# Changing a minibinder, side chain by side chain

Our target is a TorD/DmsD family molecular chaperone from Symbiobacterium terraclitae.

Target sequence: MSQAHITLAEVRLALFQLLQAAYAVPATPELAGALAEVAAAYGEALGCALPQLAPLEPGPDLAEFHRLFVGPERLVAPPYESVYVSPEPALMQEATFAVRSFYRRHGLTLGPERNEPDDHIAFELEFYARLQAGALAGAGEDLIEPQRRFLTEHLARWVPAFCGRIAEGSRSPFYRSLAALTRAVIQLDAEHLNPAAHAKEESTA

Starting minibinder: MSEWDRDVFEYFERRIEEALEDGDPESLAAFLFLFLVFVLDFGPDNSFMSDGDSSSDDISSSIEFLLNLFKKYMS

Computed backbone of the complex, before any changes:
Amino acid sequence: MSQAHITLAEVRLALFQLLQAAYAVPATPELAGALAEVAAAYGEALGCALPQLAPLEPGPDLAEFHRLFVGPERLVAPPYESVYVSPEPALMQEATFAVRSFYRRHGLTLGPERNEPDDHIAFELEFYARLQAGALAGAGEDLIEPQRRFLTEHLARWVPAFCGRIAEGSRSPFYRSLAALTRAVIQLDAEHLNPAAHAKEESTA
Amino acid sequence: MSEWDRDVFEYFERRIEEALEDGDPESLAAFLFLFLVFVLDFGPDNSFMSDGDSSSDDISSSIEFLLNLFKKYMS
């Protein structure tokens, strides 16, 4: 007998896949709806309240995606790690190389048609989701440590600040709520994957 | 297709088969949706590991069939 119930790990994977998509391209009603449903399921499974997505307004929010992340004017929230972790040009290049090295250690490289820097939020989230999918497919706990390291060395270092710029500068209730959701799930992962959290649990015995 | 992609495809195929065996349309729709999102976002055309267009037309056709099935099932 099998019971094909969605697991917490599967809902988490879907959530990060949809977050990746929401930063890669302007959101559609279908993407927004799926993201809202999966986020609700994840919050229920964790027993915690996650930020709810505000309704998507397709016309205005298409323009807002470009104003936030693409241009041609000065971006409200540039979607690149290097912008948030290093004001120095040499250190900005080091952040990009570090991300690329992390991808390569796991057998991943960006395709030649990609025009965005390696440290774009969509690529970092895609990589993070691929580590999650690998864990589901049978790599087991070997892929927990790479997830923890990529989170602590990259995503958690800059994504909260990136989300803060969206929350402060976006005209869109949808993108502001998307940023709140993104920040919340990154923080949950940082708490749950952190070795210090595991050491704390052991020390209280 | 990378070894990781193949392993993930096999994982979702097994989960879809389990949902069909249980006769549970909500689980089936959920797994087809997860699989669709994975293929659309992480398939050869959109993933880090794509080295060209050799498999993109086949994958796009499969996505379209699955998406249409998902829309019918969930409407």
């Amino acid at each position: 007998m099998s019971q094909a119930h969605i697991t917490l790990a599967e809902v988490r994977l879907a959530l990060f896949q949809l977050l990746q998509a929401a930063y890669a391209v302007p959101a559609t009603p279908e993407l927004a709806g799926a993201l809202a449903e999966v986020a609700a399921a994840y919050g229920e499974a964790l027993g915690c309240a996650l930020p709810q997505l505000a309704p998507l307004e397709p016309g205005p929010d298409l323009a807002e995606f470009h104003r936030l992340f693409v241009g041609p004017e000065r971006l409200v929230a540039p979607p690149y790690e290097s912008v948030y972790v290093s004001p120095e040009p040499a250190l900005m290049q080091e952040a990009t190389f570090a991300v690329r090295s992390f991808y390569r250690r796991h057998g991943l490289t960006l395709g030649p048609e990609r025009n965005e820097p390696d440290d774009h939020i969509a690529f970092e989230l895609e990589f993070y989701a691929r580590l999650q999918a690998g864990a589901l497919a049978g790599a087991g706990e070997d892929l927990i440590e790479p997830q923890r390291r990529f989170l602590t060395e990259h995503l958690a270092r800059w994504v909260p600040a990136f989300c803060g710029r969206i929350a402060e500068g976006s005209r869109s209730p949808f993108y502001r709520s998307l940023a709140a959701l993104t920040r919340a799930v990154i923080q949950l992962d940082a708490e749950h994957l952190n070795p210090a959290a595991h050491a704390k649990e052991e020390s209280t015995a | 297709m990378s070894e990781w992609d193949r392993d993930v495809f096999e994982y979702f195929e097994r989960r879809i088969e389990e949902a069909l065996e249980d006769g549970d349309p909500e689980s089936l729709a959920a797994f087809l949706f997860l699989f669709l999102v994975f293929v659309l976002d992480f398939g050869p055309d959109n993933s880090f590991m794509s080295d060209g267009d050799s498999s993109s037309d086949d994958i796009s056709s499969s996505i379209e069939f699955l998406l249409n099935l998902f829309k019918k099932y969930m409407s």

Every structure and every binding outcome here comes from computation, and none has been measured.

1. We begin with L34R+F42N, both in the binder's second helix. Leu34 rests on the target's Ala14, and Phe42 on its Gln17, Glu126 and Ala129. Under these changes, predicted affinity moves sharply downward, and the starting design remains our best so far, the incumbent. No reliable bound arrangement emerges. Swapping two hydrophobic contacts for polar side chains probably makes this face costly to bury.

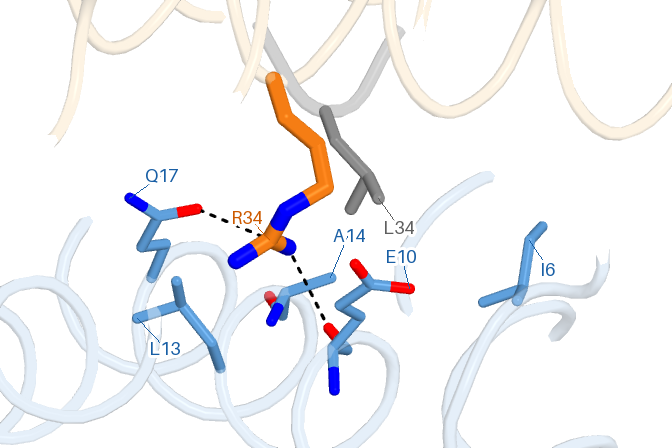
L34R near target Ile6, Glu10 and Ala14, with the old side chain gray, the new one orange and target residues blue. Throughout, dashed lines are the polar contacts of just the one model drawn; the description keeps to bonds found in a majority of the models.

2. The next candidate is F12K+E18Q+L34E. In the first helix, Phe12 and Glu18 only graze target Leu13 and Ala4, respectively, while Leu34 covers target Ala14. Relative to the incumbent, this set is likely very detrimental to binding. Again the binder cannot be placed with confidence. Both charges have now fared badly at position 34, which suggests a nonpolar site, though neither comes alone.

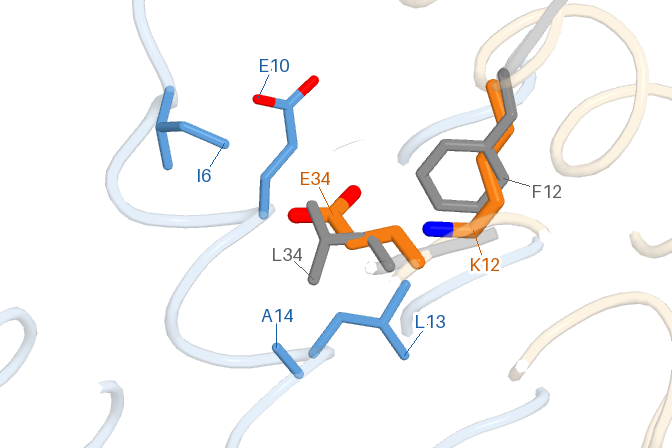
L34E and F12K laid onto the earlier pose, beside target Ile6, Glu10, Leu13 and Ala14.

3. Now consider D41N+F48R+S50E. Asp41 brushes target Gln17, Gln20, Ala21 and Glu126. In the binder's loop, Phe48 lies against target Phe123 and Glu126, its backbone hydrogen-bonding to the latter, and Ser50 has no regular partner. If these changes were made, binding would probably be about the same, so we keep the incumbent. Arg48 forms a backbone hydrogen bond with target Gly111, perhaps offsetting the lost ring.

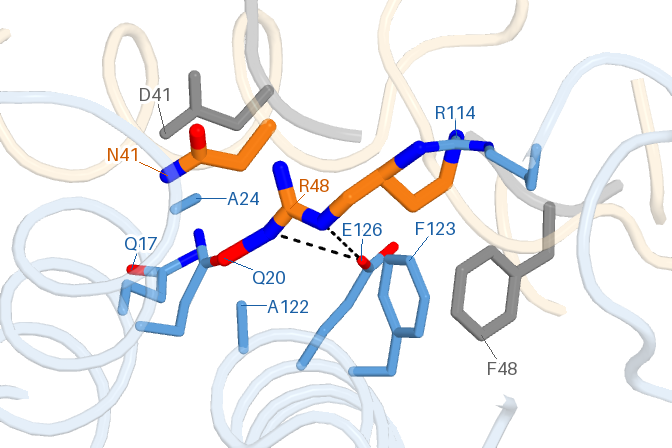
F48R and D41N near target Gln20, Phe123 and Glu126, with the old binder laid onto the new pose.

4. With Y11M+F42Q, we revisit Phe42 and its patch around target Ala129. We also replace Tyr11, in the first helix, which hydrogen-bonds to target Glu10 and lies against Glu10, Leu136 and Ala137. The predicted consequence is weakened binding. There is no trustworthy complex to inspect, but both rings are gone, and methionine cannot supply tyrosine's hydroxyl.

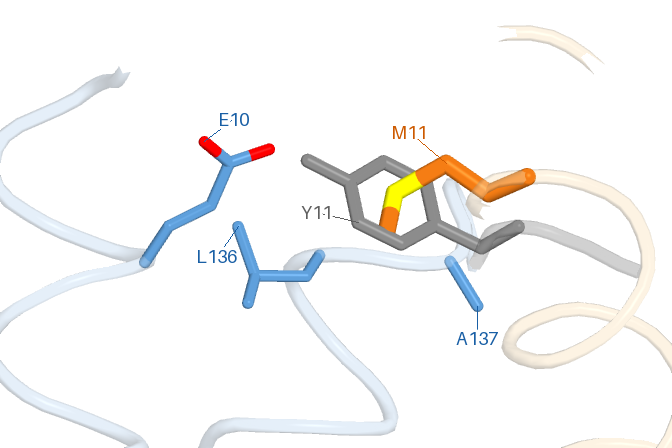
Y11M beside target Glu10, Leu136 and Ala137.

5. Take L34F+F42M+M49Y. Leu34 and Phe42 meet the target around Ala14 and Gln17, and the loop's Met49 leans on target Leu108. Under this trio, modelled affinity hardly moves, and the incumbent stays. Phe34 spreads over target Ile6, Glu10, Val11 and Ala14. Tyr49 touches target Gly111 and pairs backbones with Thr109, while Met42 merely skims target Arg130. Gains and losses may cancel, and other hydrophobic residues seem acceptable at 34 and 42.

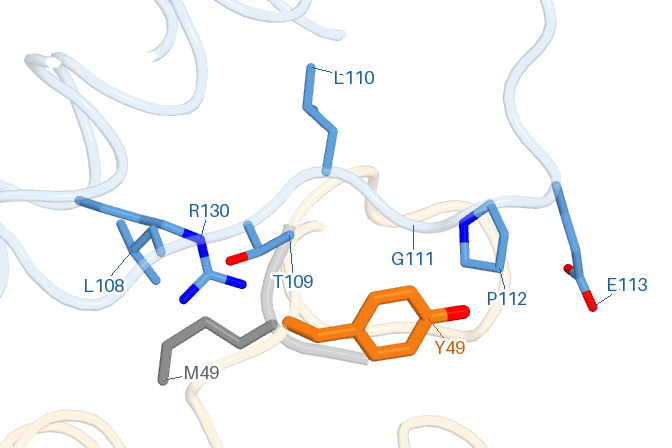
M49Y alongside target Leu108, Thr109 and Gly111.

6. Next comes Y11F+F12W+E21L, all in the first helix. Tyr11 bonds to target Glu10, Phe12 just reaches target Leu13, and Glu21 makes no lasting contact. The combination is likely detrimental to binding compared with the incumbent. Its placement on the target is uncertain. Phenylalanine keeps the ring but lacks the hydroxyl, so that bond may matter, although the other two changes could share the blame.

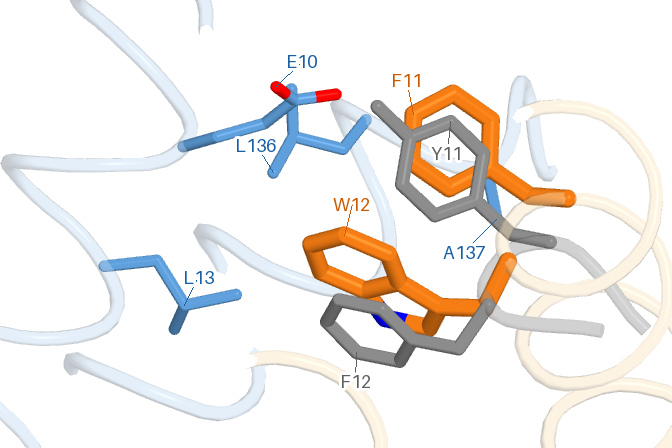
Y11F and F12W with target Glu10, Leu13, Leu136 and Ala137.

7. We turn to D5Y+V37I+S47K. Asp5, in the first helix, forms a salt bridge with target Arg130. Val37, in the second, sits on target Gln17 and Leu18. The loop's Ser47 hydrogen-bonds to Arg130 and, through its backbone, to target Arg114. If we made these changes, binding would probably improve, and this candidate becomes the incumbent. Ile37 keeps valine's partners, whereas Tyr5 and Lys47 find no steady ones. Elsewhere, binder Trp4 gains packing on target Ala133 and a hydrogen bond to the Arg130 backbone, and binder Ser50 pairs backbones with target Thr109. Isoleucine's extra bulk or these indirect gains may be responsible.

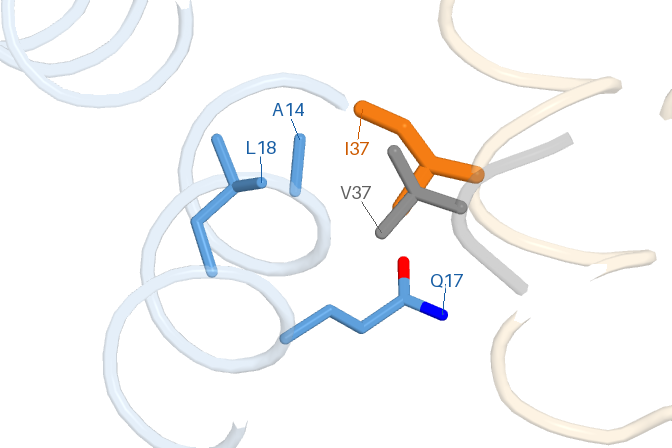
V37I against target Ala14, Gln17 and Leu18.

8. On that new background we try Y11V+D22I. Tyr11 engages target Glu10, Leu136 and Ala137, and Asp22, further along the same helix, hydrogen-bonds to the backbone of target Ala4. The expected consequence is greatly weakened binding. No convincing complex is found. Neither new side chain can form a hydrogen bond, and valine is probably too short to cover tyrosine's patch.

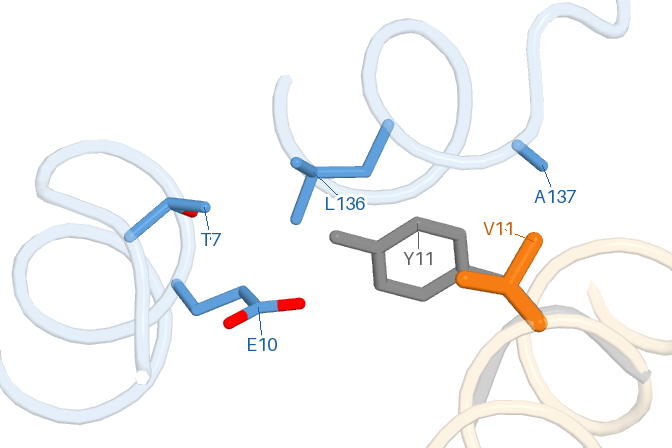
Y11V near target Thr7, Glu10, Leu136 and Ala137.

9. What about W4I+Y11L? Trp4 lies on target Arg130 and Ala133 and bonds to the Arg130 backbone, while Tyr11 has the partners we just saw. Under this pair, computed affinity moves downward. Ile4 touches target Ala133 and Gly134, and Leu11 retains only target Leu136. Both hydrogen bonds disappear, and binder Phe12 and Phe42 lose packing too. Hydrophobicity alone seems a poor substitute for rings that also donate hydrogen bonds.

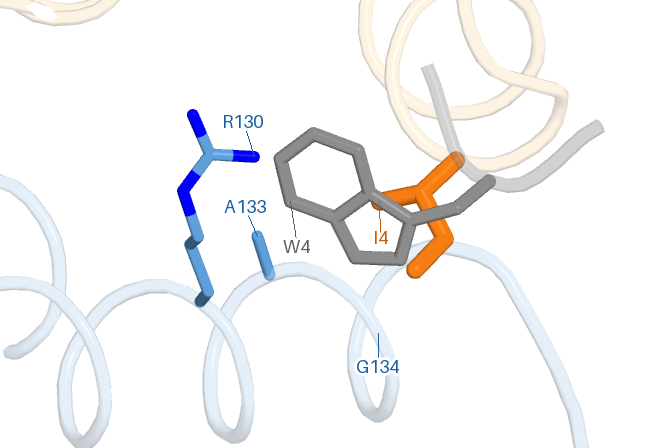
W4I beside target Arg130, Ala133 and Gly134.

10. In the loop, we have D45N+D51E. Asp45 has no consistent contact, and Asp51 lightly touches target Gly107 and Leu108. Relative to the incumbent, the pair is likely beneficial for binding, and both changes carry forward. Asn45 only grazes target Arg114 and Glu126, and Glu51 grazes Gly107. Binder Lys47, however, now hydrogen-bonds to target Gln20 and takes over a backbone bond with target Gly111 from binder Phe48. Binder Met49 leaves target Tyr103 and Leu108, and binder Asp41 approaches the like-charged Glu126. Removing a negative charge near Glu126 may help the loop settle, but these mixed contacts give no clear explanation.

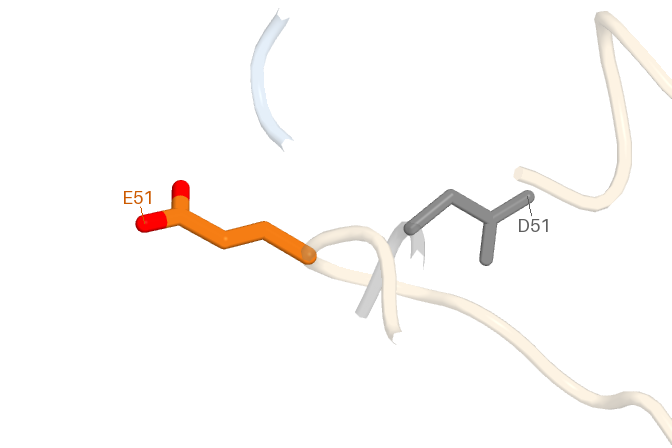
D51E, with the old binder laid onto the new pose and no target residue close enough to draw.

11. Our next candidate is P44V+S50E+L69V. Pro44, ending the second helix, and Leu69, in the third, have no steady hold on the target. Ser50 brushes target Gly107, Leu108 and Arg130. With these changes made, binding would probably be improved, and we adopt all three. Glu50 lies against Leu108 and forms a salt bridge with Arg130. Neither valine finds a partner, and binder Phe48 lets go of target Phe123. The bridge is a plausible cause, though S50E is also part of the neutral candidate 3, where no bridge forms.

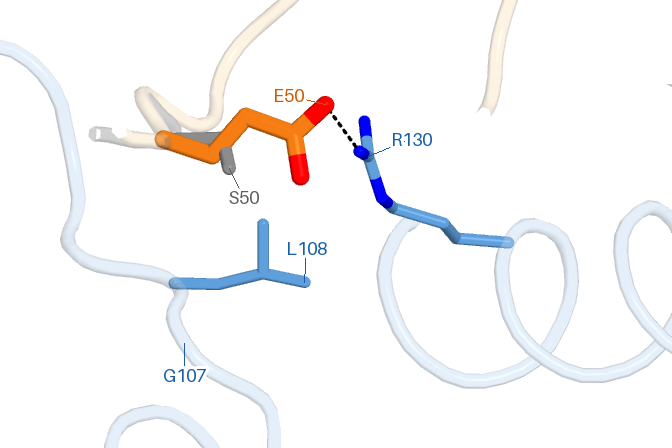
S50E with target Gly107, Leu108 and Arg130.

12. Now take F48R+M49F. In the incumbent, Phe48 nestles among target Tyr103, Leu108, Thr109, Leu110, Glu126 and Phe127. Met49 touches target Gly111 and pairs backbones with Thr109. The predicted consequence is weaker binding. The binder shifts, with Phe49 taking over much of that pocket, while Arg48 lies on target Phe123 and pairs backbones with Gly111. Binder Phe42 loses target Gln17, Glu126 and Ala129, so refilling the pocket from next door may come at the helix's expense.

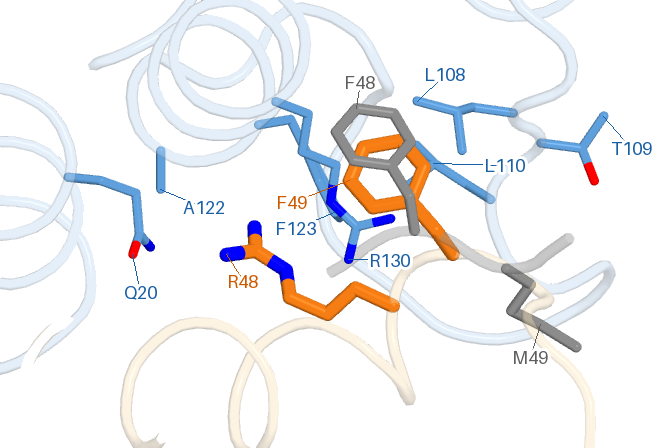
F48R and M49F near target Leu108, Leu110 and Phe123, with the old binder laid onto the new pose.

13. S27D+M49F pairs that same replacement of Met49, the partner of target Thr109 and Gly111, with a change in the second helix, where Ser27 skims target Ala4 and His5. Here predicted affinity falls. Asp27 hydrogen-bonds to His5, and Phe49 reaches target Leu108, Leu110, Glu126 and Arg130. But the binder moves, its Asp41 losing a bond to target Gln20 and its Phe42 losing target Gln17 and Glu126. Neighbouring phenylalanines may be competing for one pocket.

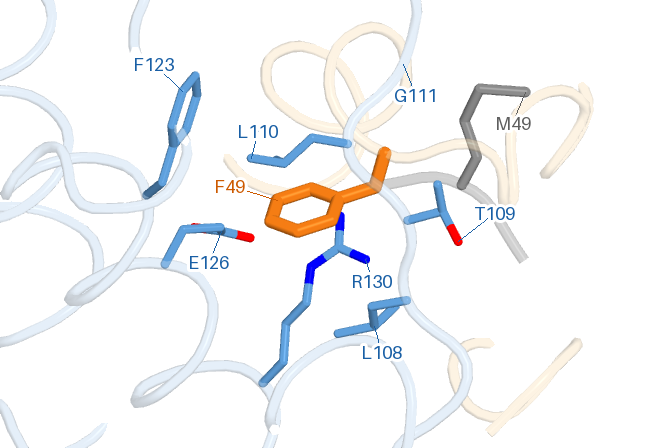
M49F among target Leu108, Leu110, Glu126 and Arg130.

14. S27D+F48R+M49F combines those changes, altering the light touch on target His5, the ring in the pocket and the residue beside target Gly111. Against the incumbent, this is likely detrimental to binding. Asp27 rests on His5, Arg48 bonds to target Gln20 and Gly111, and Phe49 fills the pocket as far as target Phe127. Yet the binder shifts again, and its Phe42 loses the same partners as in candidate 12. Rich loop contacts apparently do not repay that displacement.

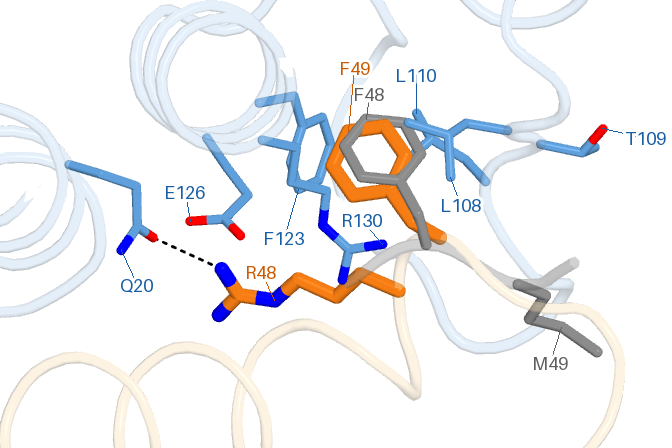
F48R and M49F beside target Gln20, Leu110 and Phe123, with the old binder overlaid on the new pose.

15. Back in the helices, consider F12R+F31V+F42L. Phe12 now grazes target Leu136, Phe31 covers target His5 and Ile6, and Phe42 meets target Gln17, Glu126, Ala129 and Arg130. If these changes were made, binding would probably be severely compromised. We get no dependable bound structure. Removing three rings may strip away too much packing or disturb the binder's own fold, and we cannot single out one change.

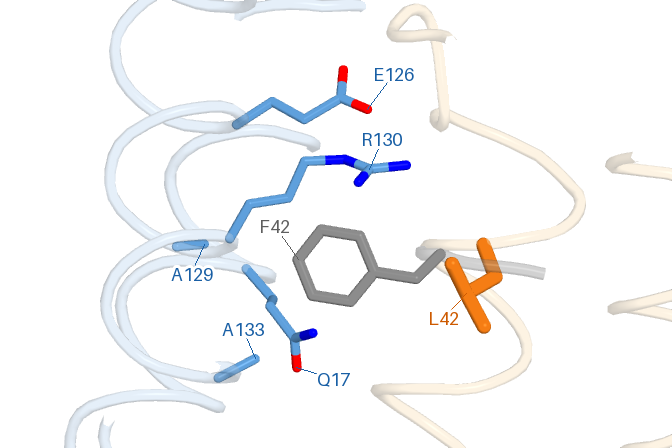
F42L near target Gln17, Glu126, Ala129 and Arg130.

16. We return to D41N+F48R on the present incumbent. Asp41 hydrogen-bonds to target Gln17 and Gln20, close to the negative charge of target Glu126, and Phe48 occupies its pocket. The computed consequence is much weaker binding. Asn41 still bonds to both glutamines, but Arg48 only brushes target Gln20, Ala24 and Phe123. The binder shifts, and its Trp4 and Phe42 shed contacts. Candidate 3 tolerates these same changes, so the likely lesson is that Phe48 matters more once it is seated in the pocket.

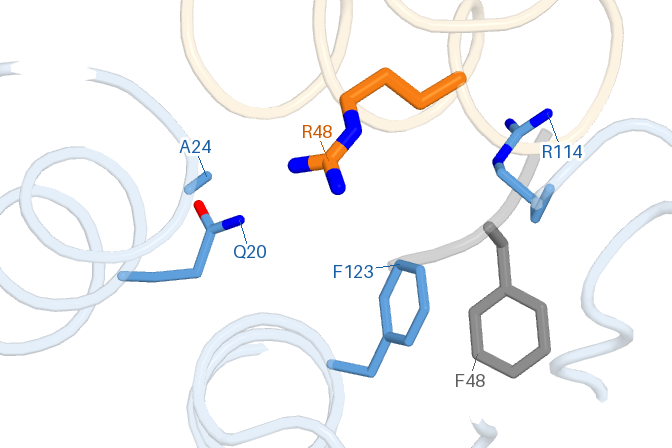
F48R near target Gln20, Ala24, Arg114 and Phe123, with the old binder laid onto the new pose.

17. Now we examine L20I+F48R+L67K. Leu20 and Leu67, in the first and third helices, have no regular target partners, while Phe48 sits among target Tyr103, Leu110 and Phe127. Relative to the incumbent, this set is likely very detrimental to binding. Arg48 rests only on target Phe123, and as the binder moves, its Asp41 loses target Gln20 and its Phe42 loses target Gln17. The vacated pocket is the probable cost, although lysine at 67 could also unsettle the fold.

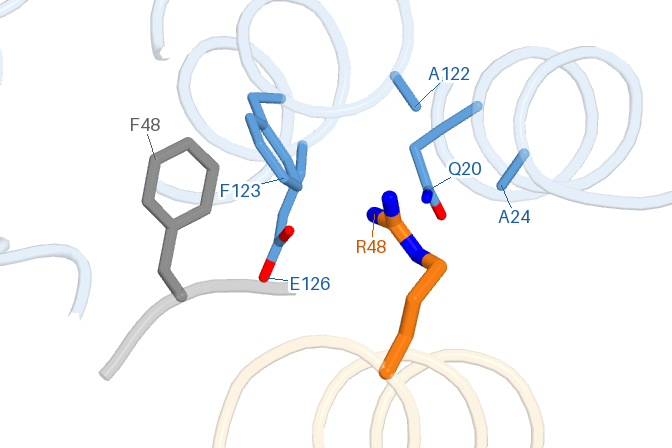
F48R beside target Ala122, Phe123 and Glu126, with the old binder overlaid on the new pose.

The best design overall is therefore candidate 11, carrying D5Y+V37I+P44V+D45N+S47K+S50E+D51E+L69V. It is predicted to bind far better than the starting design, and its interface is modelled with confidence.

Final sequence: MSEWYRDVFEYFERRIEEALEDGDPESLAAFLFLFLIFVLDFGVNNKFMEEGDSSSDDISSSIEFLLNVFKKYMS

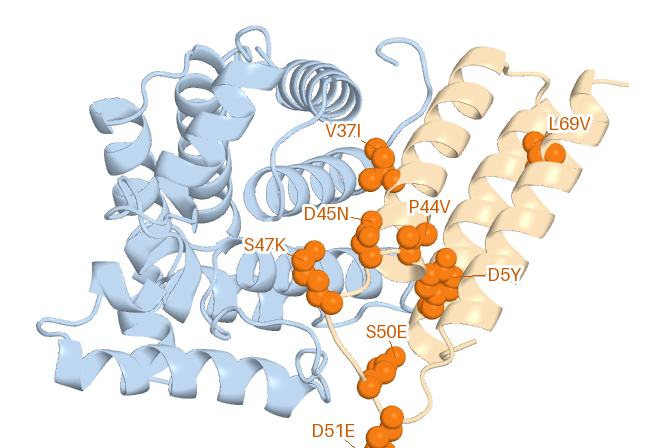
The whole final complex, with the target pale blue, the binder pale orange and side chains that differ from the start as orange spheres.

So what does this target want? On the binder's first helix, the predictions favor aromatic residues that can donate hydrogen bonds: Trp4 against target Arg130 and Ala133, and Tyr11 bonded to target Glu10, which also forms a salt bridge with binder Arg15. On the second helix, they favor a hydrophobic face of Ala30, Phe31, Phe33, Leu34, Ile37 and Phe42, with some latitude at 34 and 42, and a polar residue at 41 for target Gln17 and Gln20.

In the loop, they favor Phe48 in the pocket lined by target Tyr103, Leu108, Leu110 and Phe127. Around it, Lys47 and Met49 pair backbones with target Gly111 and Thr109, Glu50 offers an acid to target Arg130, and position 45 is uncharged.

The predictions argue against charge at 34, polar amides at 42, replacing Tyr11, phenylalanine at 49, and arginine at 48 once the pocket is occupied. Because every candidate bundles changes, each preference is an inference. Above all, they warn against new loop contacts that pull the binder's Phe42 off its patch.